The target is an HPP family protein from Eubacteriales.

Target sequence: MKIKNLMNKPAVSFTEEDLVVNALSKMDQHKINGAPVINKDNEVVGMIVKADIYRFLTSDGHTEEYPLNLVMSKNVITANPEEDIKDVALRLRQNNIIALPITENNKLIGFISIEDILDYLIS

Starting nanobody, numbered sequentially like the target: QVQLQESGGGLVQAGGSLRLSCKASGITVSDYAMTWYRQAPGKERELVALIYVDGKLWTVDSVKGRFTISRDNVQNTVYLEMNNLKPEDTAVYYCNAIDTRTYHQYWGQGTQVTVSS

Structure prediction before any mutation:
Amino acid sequence: MKIKNLMNKPAVSFTEEDLVVNALSKMDQHKINGAPVINKDNEVVGMIVKADIYRFLTSDGHTEEYPLNLVMSKNVITANPEEDIKDVALRLRQNNIIALPITENNKLIGFISIEDILDYLIS
Amino acid sequence: QVQLQESGGGLVQAGGSLRLSCKASGITVSDYAMTWYRQAPGKERELVALIYVDGKLWTVDSVKGRFTISRDNVQNTVYLEMNNLKPEDTAVYYCNAIDTRTYHQYWGQGTQVTVSS
């Protein structure tokens, strides 16, 4: 099963300038735990997850009015749309991450979570 | 099976106090980032208070100095002490747990808090 046949179209992405509060609200609205951060050229420049936001907020002097570029992970692990879902699932587990962007030529084209893969396997 | 059960909500006069409890089973609360969210009618759910795995705390500015989150590891329970309540605090309050290693999260069913003027 190729990842392109299972991946979600990127319904939720953020920019580096988006605020933490807006990211939390949108992730809750879409029932997701993380999303890619893109630049104006649709290139993936970061990854934001709720756990990173929580760690950030509990640091001294931080509020939810901070931009995502101060919170996001900049070492983004991605996958290619032609990769097999087992290889992508292993990458998620080996890197202790819950989701990753699907990219082609560094452009965001999709997104997949470990929950999406699990739901496919048990369907 | 993981369950989060909120309790302690109710009707209270403005200026009053309530203590919300979130009793967990199937997880150990000290291994999770534990949070309280609230959702007022017609509004989106918002993060209110957070206790991280290392015990560090955070509260949203609108409740700072009025609300206090705490954790009792013996009872496996998270609390939200709410003082000087205002009508604007009226909402369903939800307990949430995030595993900081796997990032899986669990939600409670919510408890209603109603603050009358």
């Amino acid at each position: 099963m190729k990842i392109k046949n299972l991946m979600n179209k990127p319904a939720v992405s953020f920019t580096e300038e988006d605020l933490v509060v807006n990211a939390l609200s949108k992730m809750d609205q879409h029932k997701i735990n993380g999303a890619p951060v893109i630049n104006k050229d649709n290139e993936v420049v970061g990854m934001i997850v709720k756990a990173d936001i929580y760690r950030f907020l509990t640091s001294d002097g931080h509020t939810e009015e901070y931009p995502l570029n101060l919170v996001m992970s900049k070492n983004v692990i991605t996958a290619n749309p032609e990769e097999d879902i087992k290889d992508v699932a292993l990458r998620l587990r080996q890197n202790n991450i819950i989701a990753l962007p699907i990219t082609e030529n560094n452009k965001l084209i999709g997104f997949i979570s470990i929950e999406d893969i699990l739901d496919y396997l048990i369907s | 099976q993981v369950q989060l059960q909120e309790s302690g909500g109710g009707l209270v006069q403005a200026g009053g106090s309530l203590r919300l409890s979130c009793k967990a089973s199937g997880i150990t609360v000290s291994d999770y980032a534990m949070t309280w969210y609230r959702q007022a009618p017609g509004k989106e759910r918002e993060l209110v208070a957070l206790i991280y795995v290392d015990g560090k705390l955070w509260t949203v500015d609108s409740v700072k100095g009025r609300f206090t989150i705490s954790r009792d590891n013996v009872q496996n329970t998270v609390y939200l002490e709410m003082n000087n309540l205002k009508p604007e605090d009226t909402a369903v309050y939800y307990c949430n747990a995030i595993d900081t290693r796997t990032y899986h999260q669990y939600w409670g069913q919510g408890t209603q808090v109603t603050v009358s003027s």

All structures and effects described here come from computation, and none has been measured by experiment.

The first design, I98L+Q105W, is predicted to be a clear loser, binding far worse than the starting nanobody. In the binder's CDR3, Ile98 lies against target Lys50 and Tyr54, while Gln105 hydrogen-bonds to target Asn33. With both replaced, the model finds no reliable binding arrangement. A bulky tryptophan may suit the polar site at Asn33 poorly, but the two effects cannot be separated.

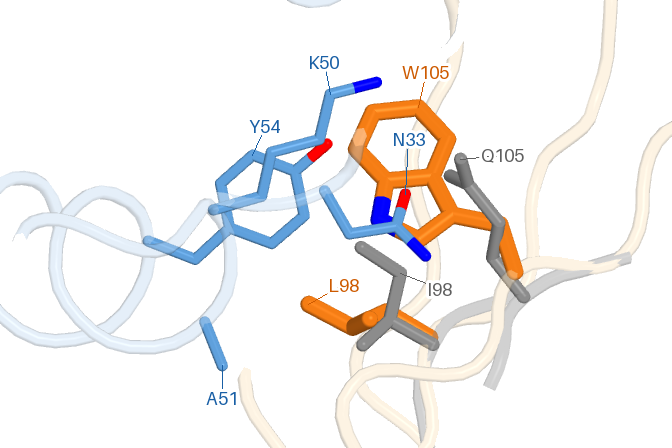
Q105W and I98L, overlaid on the earlier pose near target Asn33, Lys50 and Tyr54, with old side chains gray, new ones orange and target residues blue. The close-ups each come from a single predicted structure, whose polar contacts are dashed; the discussion ignores those that don't recur across predictions.

Applied to the starting binder, Y52N+Y103F is predicted to be highly detrimental. Binder Tyr52, in CDR2, rests against target Tyr54 and Arg55, and binder Tyr103, in CDR3, against target Ala51 and Ile98. The replacements remove a whole ring from the first and a hydroxyl from the second, and the complex becomes uncertain. Either loss could be responsible.

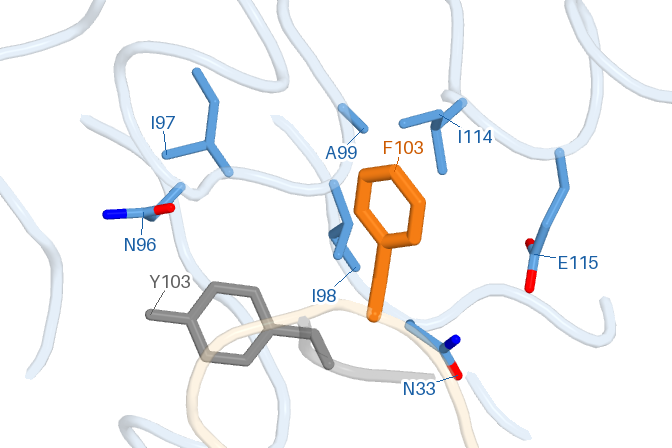
Y103F, overlaid on the earlier pose near target Asn33, Ile97 and Ile98.

Predicted affinity for the Y52L variant goes down sharply. Leucine is hydrophobic, but it is shorter than tyrosine and has no flat face to present to target Tyr54 and Arg55. No dependable pose remains, which suggests that nonpolar character alone is insufficient here.

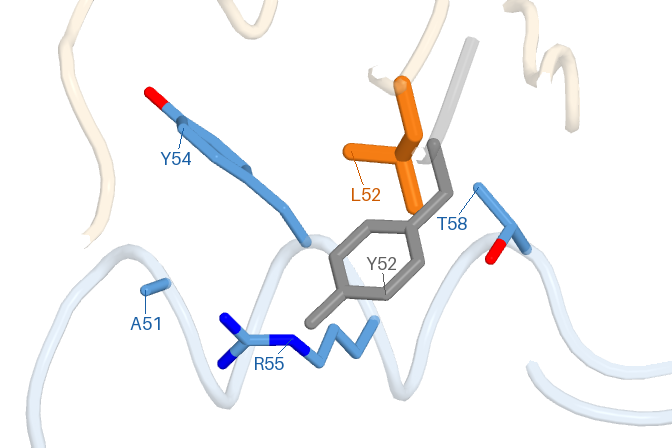
Y52L beside target Tyr54 and Arg55.

Where A33V is made, the binder's modelled affinity falls steeply. Ala33, in CDR1, only grazes target Tyr54, yet adding two methyl groups leaves the nanobody without a settled placement. So light a contact does not explain the loss, although there may be no room for a branched side chain.

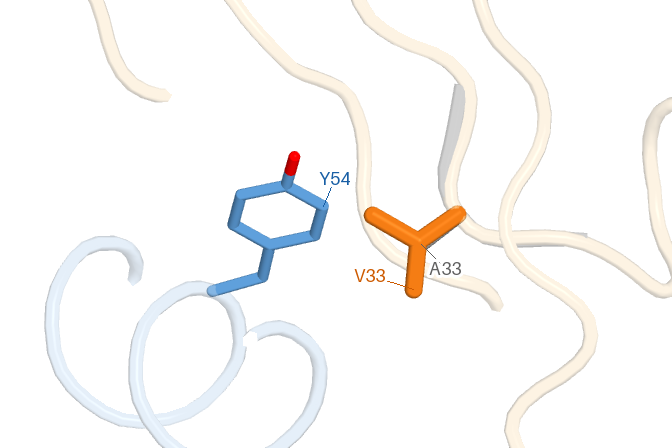
A33V, overlaid on the earlier pose beside target Tyr54.

The L50V+N96Q design is another predicted loser, by a wide margin. Binder Leu50, in CDR2, contacts target Tyr54 and Thr58, while binder Asn96, in CDR3, lies at the fringe of the same tyrosine. One side chain shortens and the other lengthens, and the variant cannot be placed with confidence. The fit around Tyr54 may be disturbed from either side.

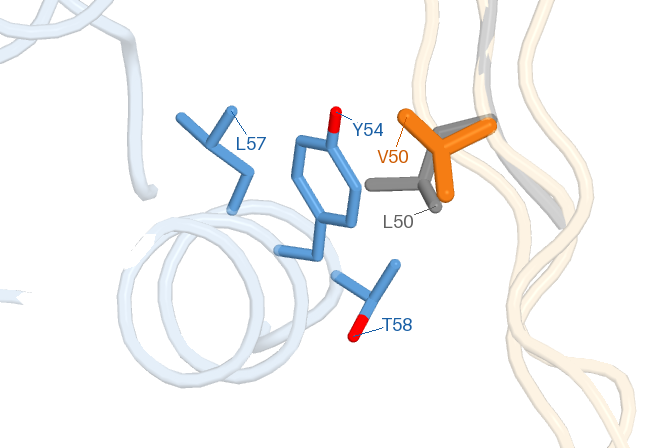
L50V, overlaid on the earlier pose near target Tyr54, Leu57 and Thr58.

In this binder, I98K is expected to be strongly detrimental to binding. The isoleucine offers a nonpolar surface to target Lys50 and Tyr54, whereas lysine would bring a positive charge close to that of Lys50. Repulsion and the cost of burying a charge are plausible reasons why no credible complex emerges.

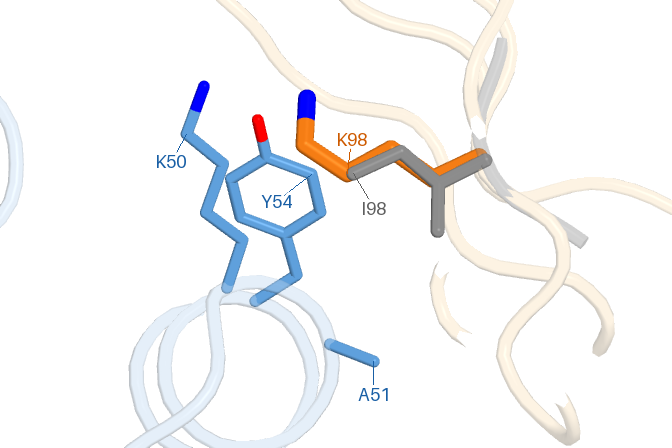
I98K, overlaid on the earlier pose near target Lys50, Ala51 and Tyr54.

Computed affinity for the Y52P variant drops far below that of the starting design. Proline removes the aromatic ring that meets target Tyr54 and Arg55, and it also restricts the backbone of CDR2. Either change could account for the poorly defined complex.

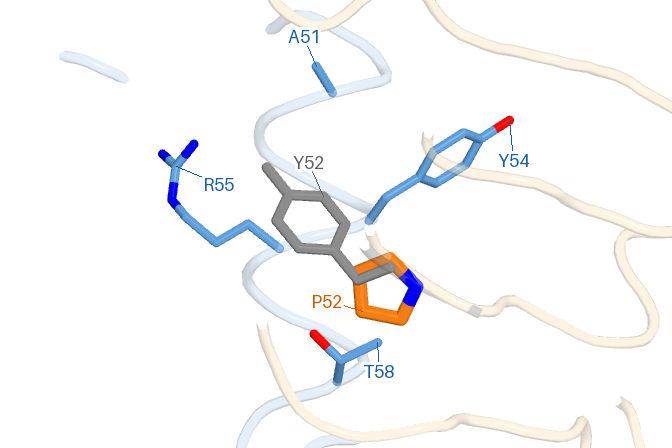
Y52P, overlaid on the earlier pose near target Tyr54 and Arg55.

With Y52F, the binder's predicted affinity again falls heavily. Phenylalanine keeps the ring and gives up only the hydroxyl, yet the pose against target Tyr54 and Arg55 is no longer trustworthy. The hydroxyl therefore appears to matter. The contacts do not show why, since Tyr52 has no identified hydrogen bond to the target.

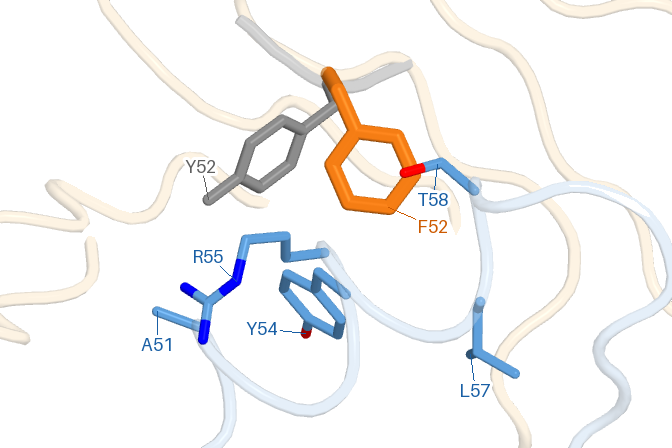
Y52F, overlaid on the earlier pose near target Tyr54, Arg55 and Thr58.

Y52E ranks as a heavy loser in the prediction. A glutamate could in principle pair with target Arg55, but no stable arrangement appears in which it does. The opposite charge seems a poor substitute for the broad surface that tyrosine lays against Arg55 and Tyr54.

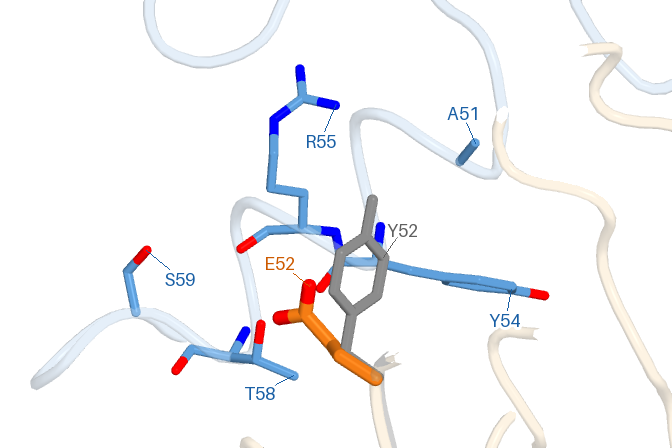
Y52E, overlaid on the earlier pose near target Tyr54 and Arg55.

Applied to the starting binder, T35V is predicted to be beneficial for binding. This CDR1 position touches target Tyr54 both before and after the replacement. Valine has nearly the shape of threonine, with a methyl in place of the hydroxyl, so it probably gives the aromatic ring a more nonpolar neighbor without demanding extra room. Elsewhere, binder Leu47 gains a contact with target Glu64, and binder His104 loses its hydrogen bond to target Glu115. T35V is carried forward as the best design so far.

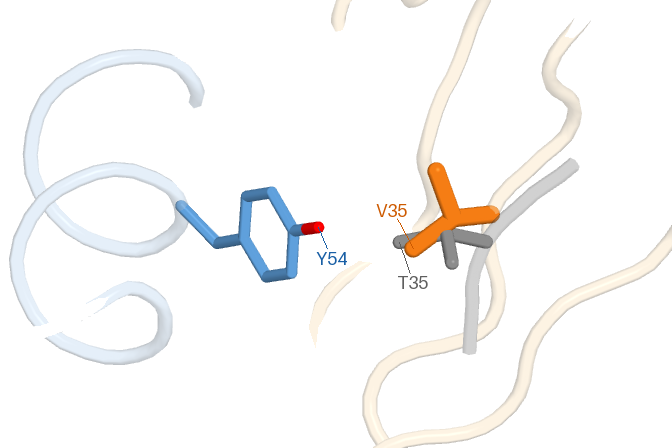
T35V beside target Tyr54.

Predicted affinity goes down greatly when Y52N is added to the T35V design. In that design, binder Tyr52 reaches target Thr58 as well as Tyr54 and Arg55. Asparagine is polar but probably too short to span these residues, and the model no longer settles on a pose.

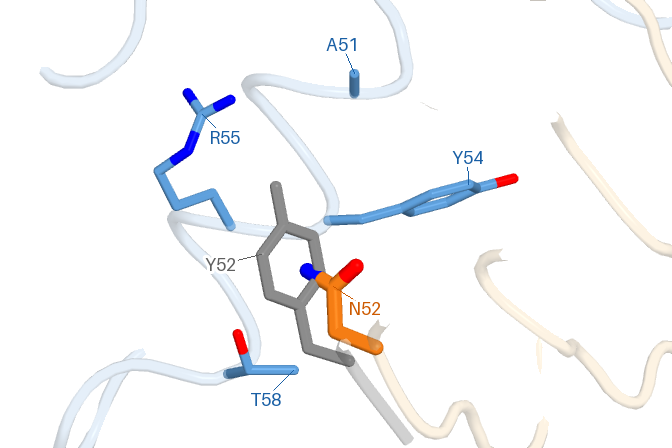
Y52N near target Tyr54, Arg55 and Thr58.

Where V35T+Y52N is made, modelled affinity sinks far below that of the best design so far. Restoring threonine beside target Tyr54 does not recover a convincing complex. This variant amounts to the starting nanobody with Y52N alone, so that replacement appears damaging with either residue at position 35. It would also suffice to explain the result for Y52N+Y103F.

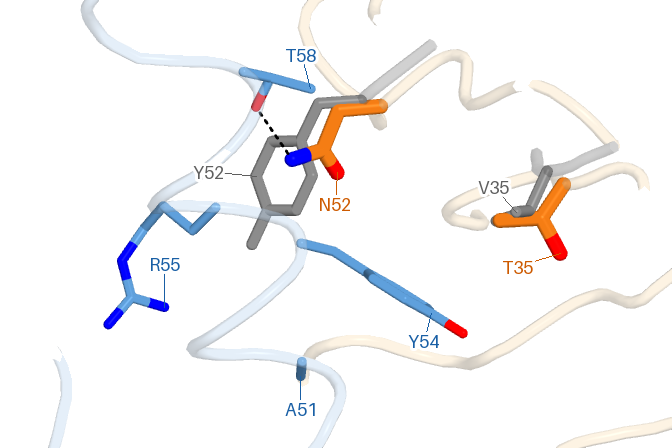
Y52N and V35T near target Tyr54, Arg55 and Thr58.

On the prediction, K56Y is a loser by a large margin against the T35V design. Binder Lys56, in CDR2, only brushes target Thr58 at this stage, so the disappearance of a well-defined pose is not explained by its contacts. Exchanging a flexible, charged chain for a rigid ring may affect the loop itself.

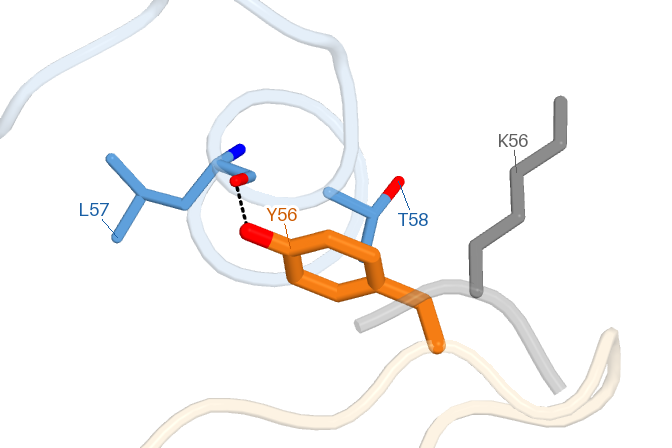
K56Y near target Leu57 and Thr58.

Added to the best design so far, Y52Q is predicted to be severely detrimental. Glutamine reaches farther than asparagine and can also form hydrogen bonds, but it gives no reliable placement against target Tyr54, Arg55 and Thr58. Together with the earlier replacements, this suggests that the position needs tyrosine's ring and hydroxyl in combination.

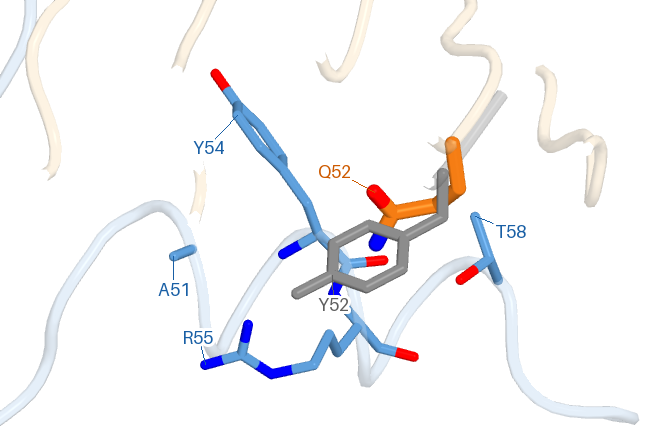
Y52Q near target Tyr54, Arg55 and Thr58.

Predicted affinity for the V53T+W58F variant goes down, though less drastically. Binder position 53, in CDR2, has no persistent target contact as either residue. Binder Trp58 lies against target Leu57, Thr58 and Glu64 and hydrogen-bonds to the backbone of target His62. Phenylalanine keeps Leu57 and Thr58 and trades Glu64 for Thr63, but it has no ring NH, and the hydrogen bond is lost. The salt bridge from binder Arg45 to target Asp28 also disappears, as does the contact of binder Leu47 with Glu64. These changes point toward W58F, although a contribution from V53T cannot be excluded.

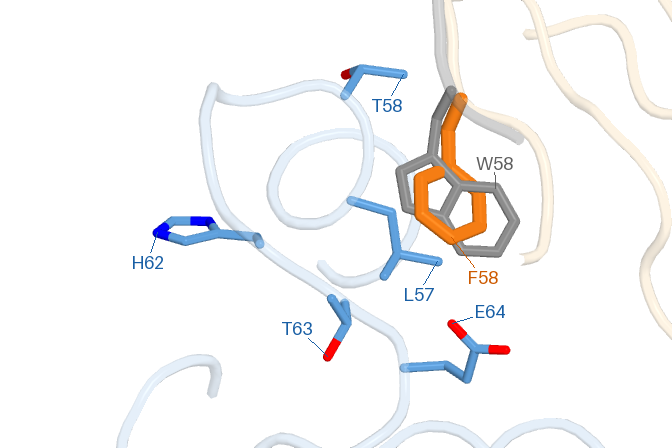
W58F near target Leu57, Thr58, His62, Thr63 and Glu64.

Where Q105D is made, the binder's predicted affinity climbs markedly over that of the T35V design. Aspartate retains the hydrogen bond that glutamine makes to target Asn33. Its shorter, charged side chain may hold that bond more firmly, and it may benefit from the nearby positive charge of target Lys50, although no salt bridge is seen. Binder Ile98 gains a contact with Asn33, while binder Tyr52 loses target Thr58 and binder Tyr103 loses target Ile98. Q105D joins T35V in the best design so far.

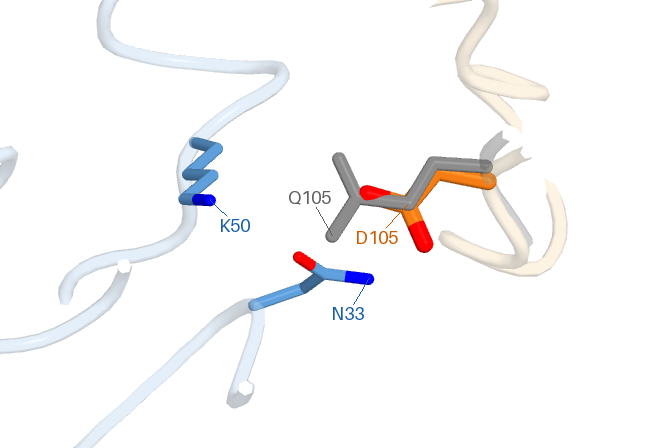
Q105D near target Asn33 and Lys50.

The L57F+I98L design is a predicted winner over T35V+Q105D. Binder position 57, in CDR2, only skims target Thr58, whether as leucine or phenylalanine. The visible change is at binder position 98, where isoleucine touches target Asn33 and Tyr54, whereas leucine meets Lys50, Ala51 and Tyr54. Branching farther from the backbone may suit this helical surface better, but neither replacement is tested alone. The result also casts suspicion on Q105W in the first design, though the backgrounds differ. Both replacements are carried forward.

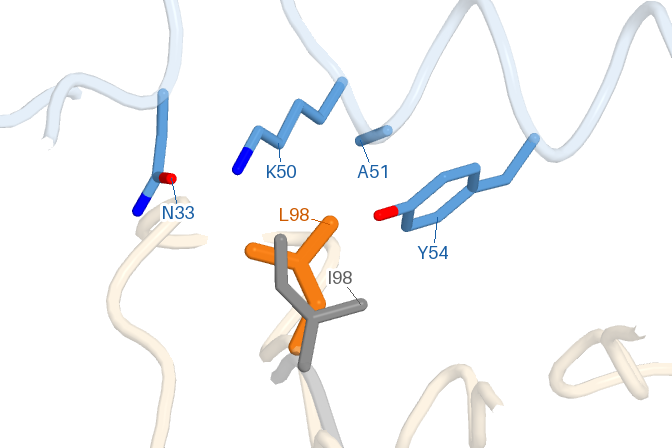
I98L near target Asn33, Lys50, Ala51 and Tyr54.

Applied to this improved binder, L50E+Y52F is predicted to be very detrimental. Binder Leu50 now lies against target Tyr54, Leu57 and Thr58, a largely nonpolar patch where a carboxylate would probably be costly to bury. Binder Tyr52, beside target Tyr54 and Arg55, again loses its hydroxyl, and no secure pose is found. Because Y52F alone does as much in the starting design, the share due to L50E is unknown.

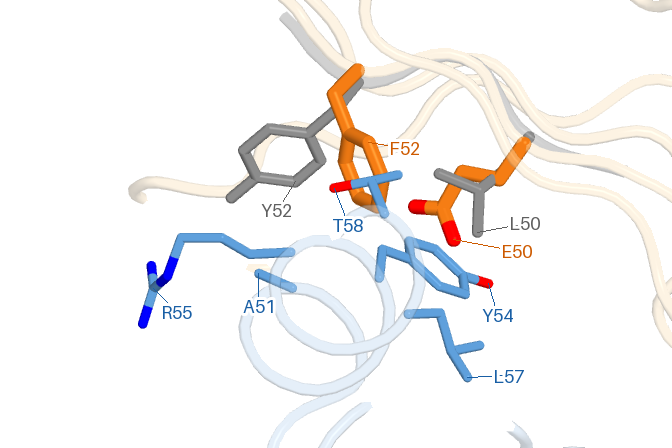
Y52F and L50E, overlaid on the earlier pose near target Tyr54, Arg55, Leu57 and Thr58.

The best design overall is T35V+L57F+I98L+Q105D, which is predicted to bind far better than the starting nanobody and has a confidently modelled interface.

Final sequence: QVQLQESGGGLVQAGGSLRLSCKASGITVSDYAMVWYRQAPGKERELVALIYVDGKFWTVDSVKGRFTISRDNVQNTVYLEMNNLKPEDTAVYYCNALDTRTYHDYWGQGTQVTVSS

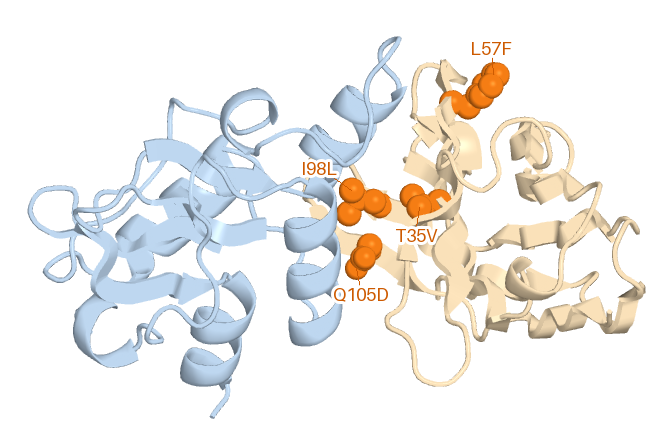
The whole final complex, with the target pale blue, the binder pale orange and side chains that differ from the start as orange spheres.

The predictions favor a binder that encloses target Tyr54 in closely fitting, mostly nonpolar side chains. Binder Val35, Leu47, Leu50, Tyr52 and Leu98 surround it, and framework Tyr37 supplies a hydrogen bond. Valine is preferred to threonine at position 35, and position 52 accepts nothing tried in place of tyrosine. Tryptophan appears best kept at position 58, where it covers target Leu57 and Thr58 and bonds to the His62 backbone.

Around this core, the models favor aspartate at binder position 105 as a partner for target Asn33. Binder Tyr103 bonds to the same residue through its backbone and lies against target Val49, Ala51, Ile97 and Ile98, while binder Thr100 also touches Ala51. In the framework, Glu44 hydrogen-bonds to target Ser25 and Gln29, and Arg45 forms a salt bridge with target Asp28, although neither is varied here.

The predictions argue against replacing binder Tyr52, placing lysine at position 98, or introducing valine at 33 or tyrosine at 56, even though those two positions have little contact with the target. Changes to Leu50 and tryptophan at 105 are also suspect, but they appear only in combinations. The favored changes are modest ones that refine the nonpolar fit around target Tyr54 and keep a hydrogen bond to target Asn33.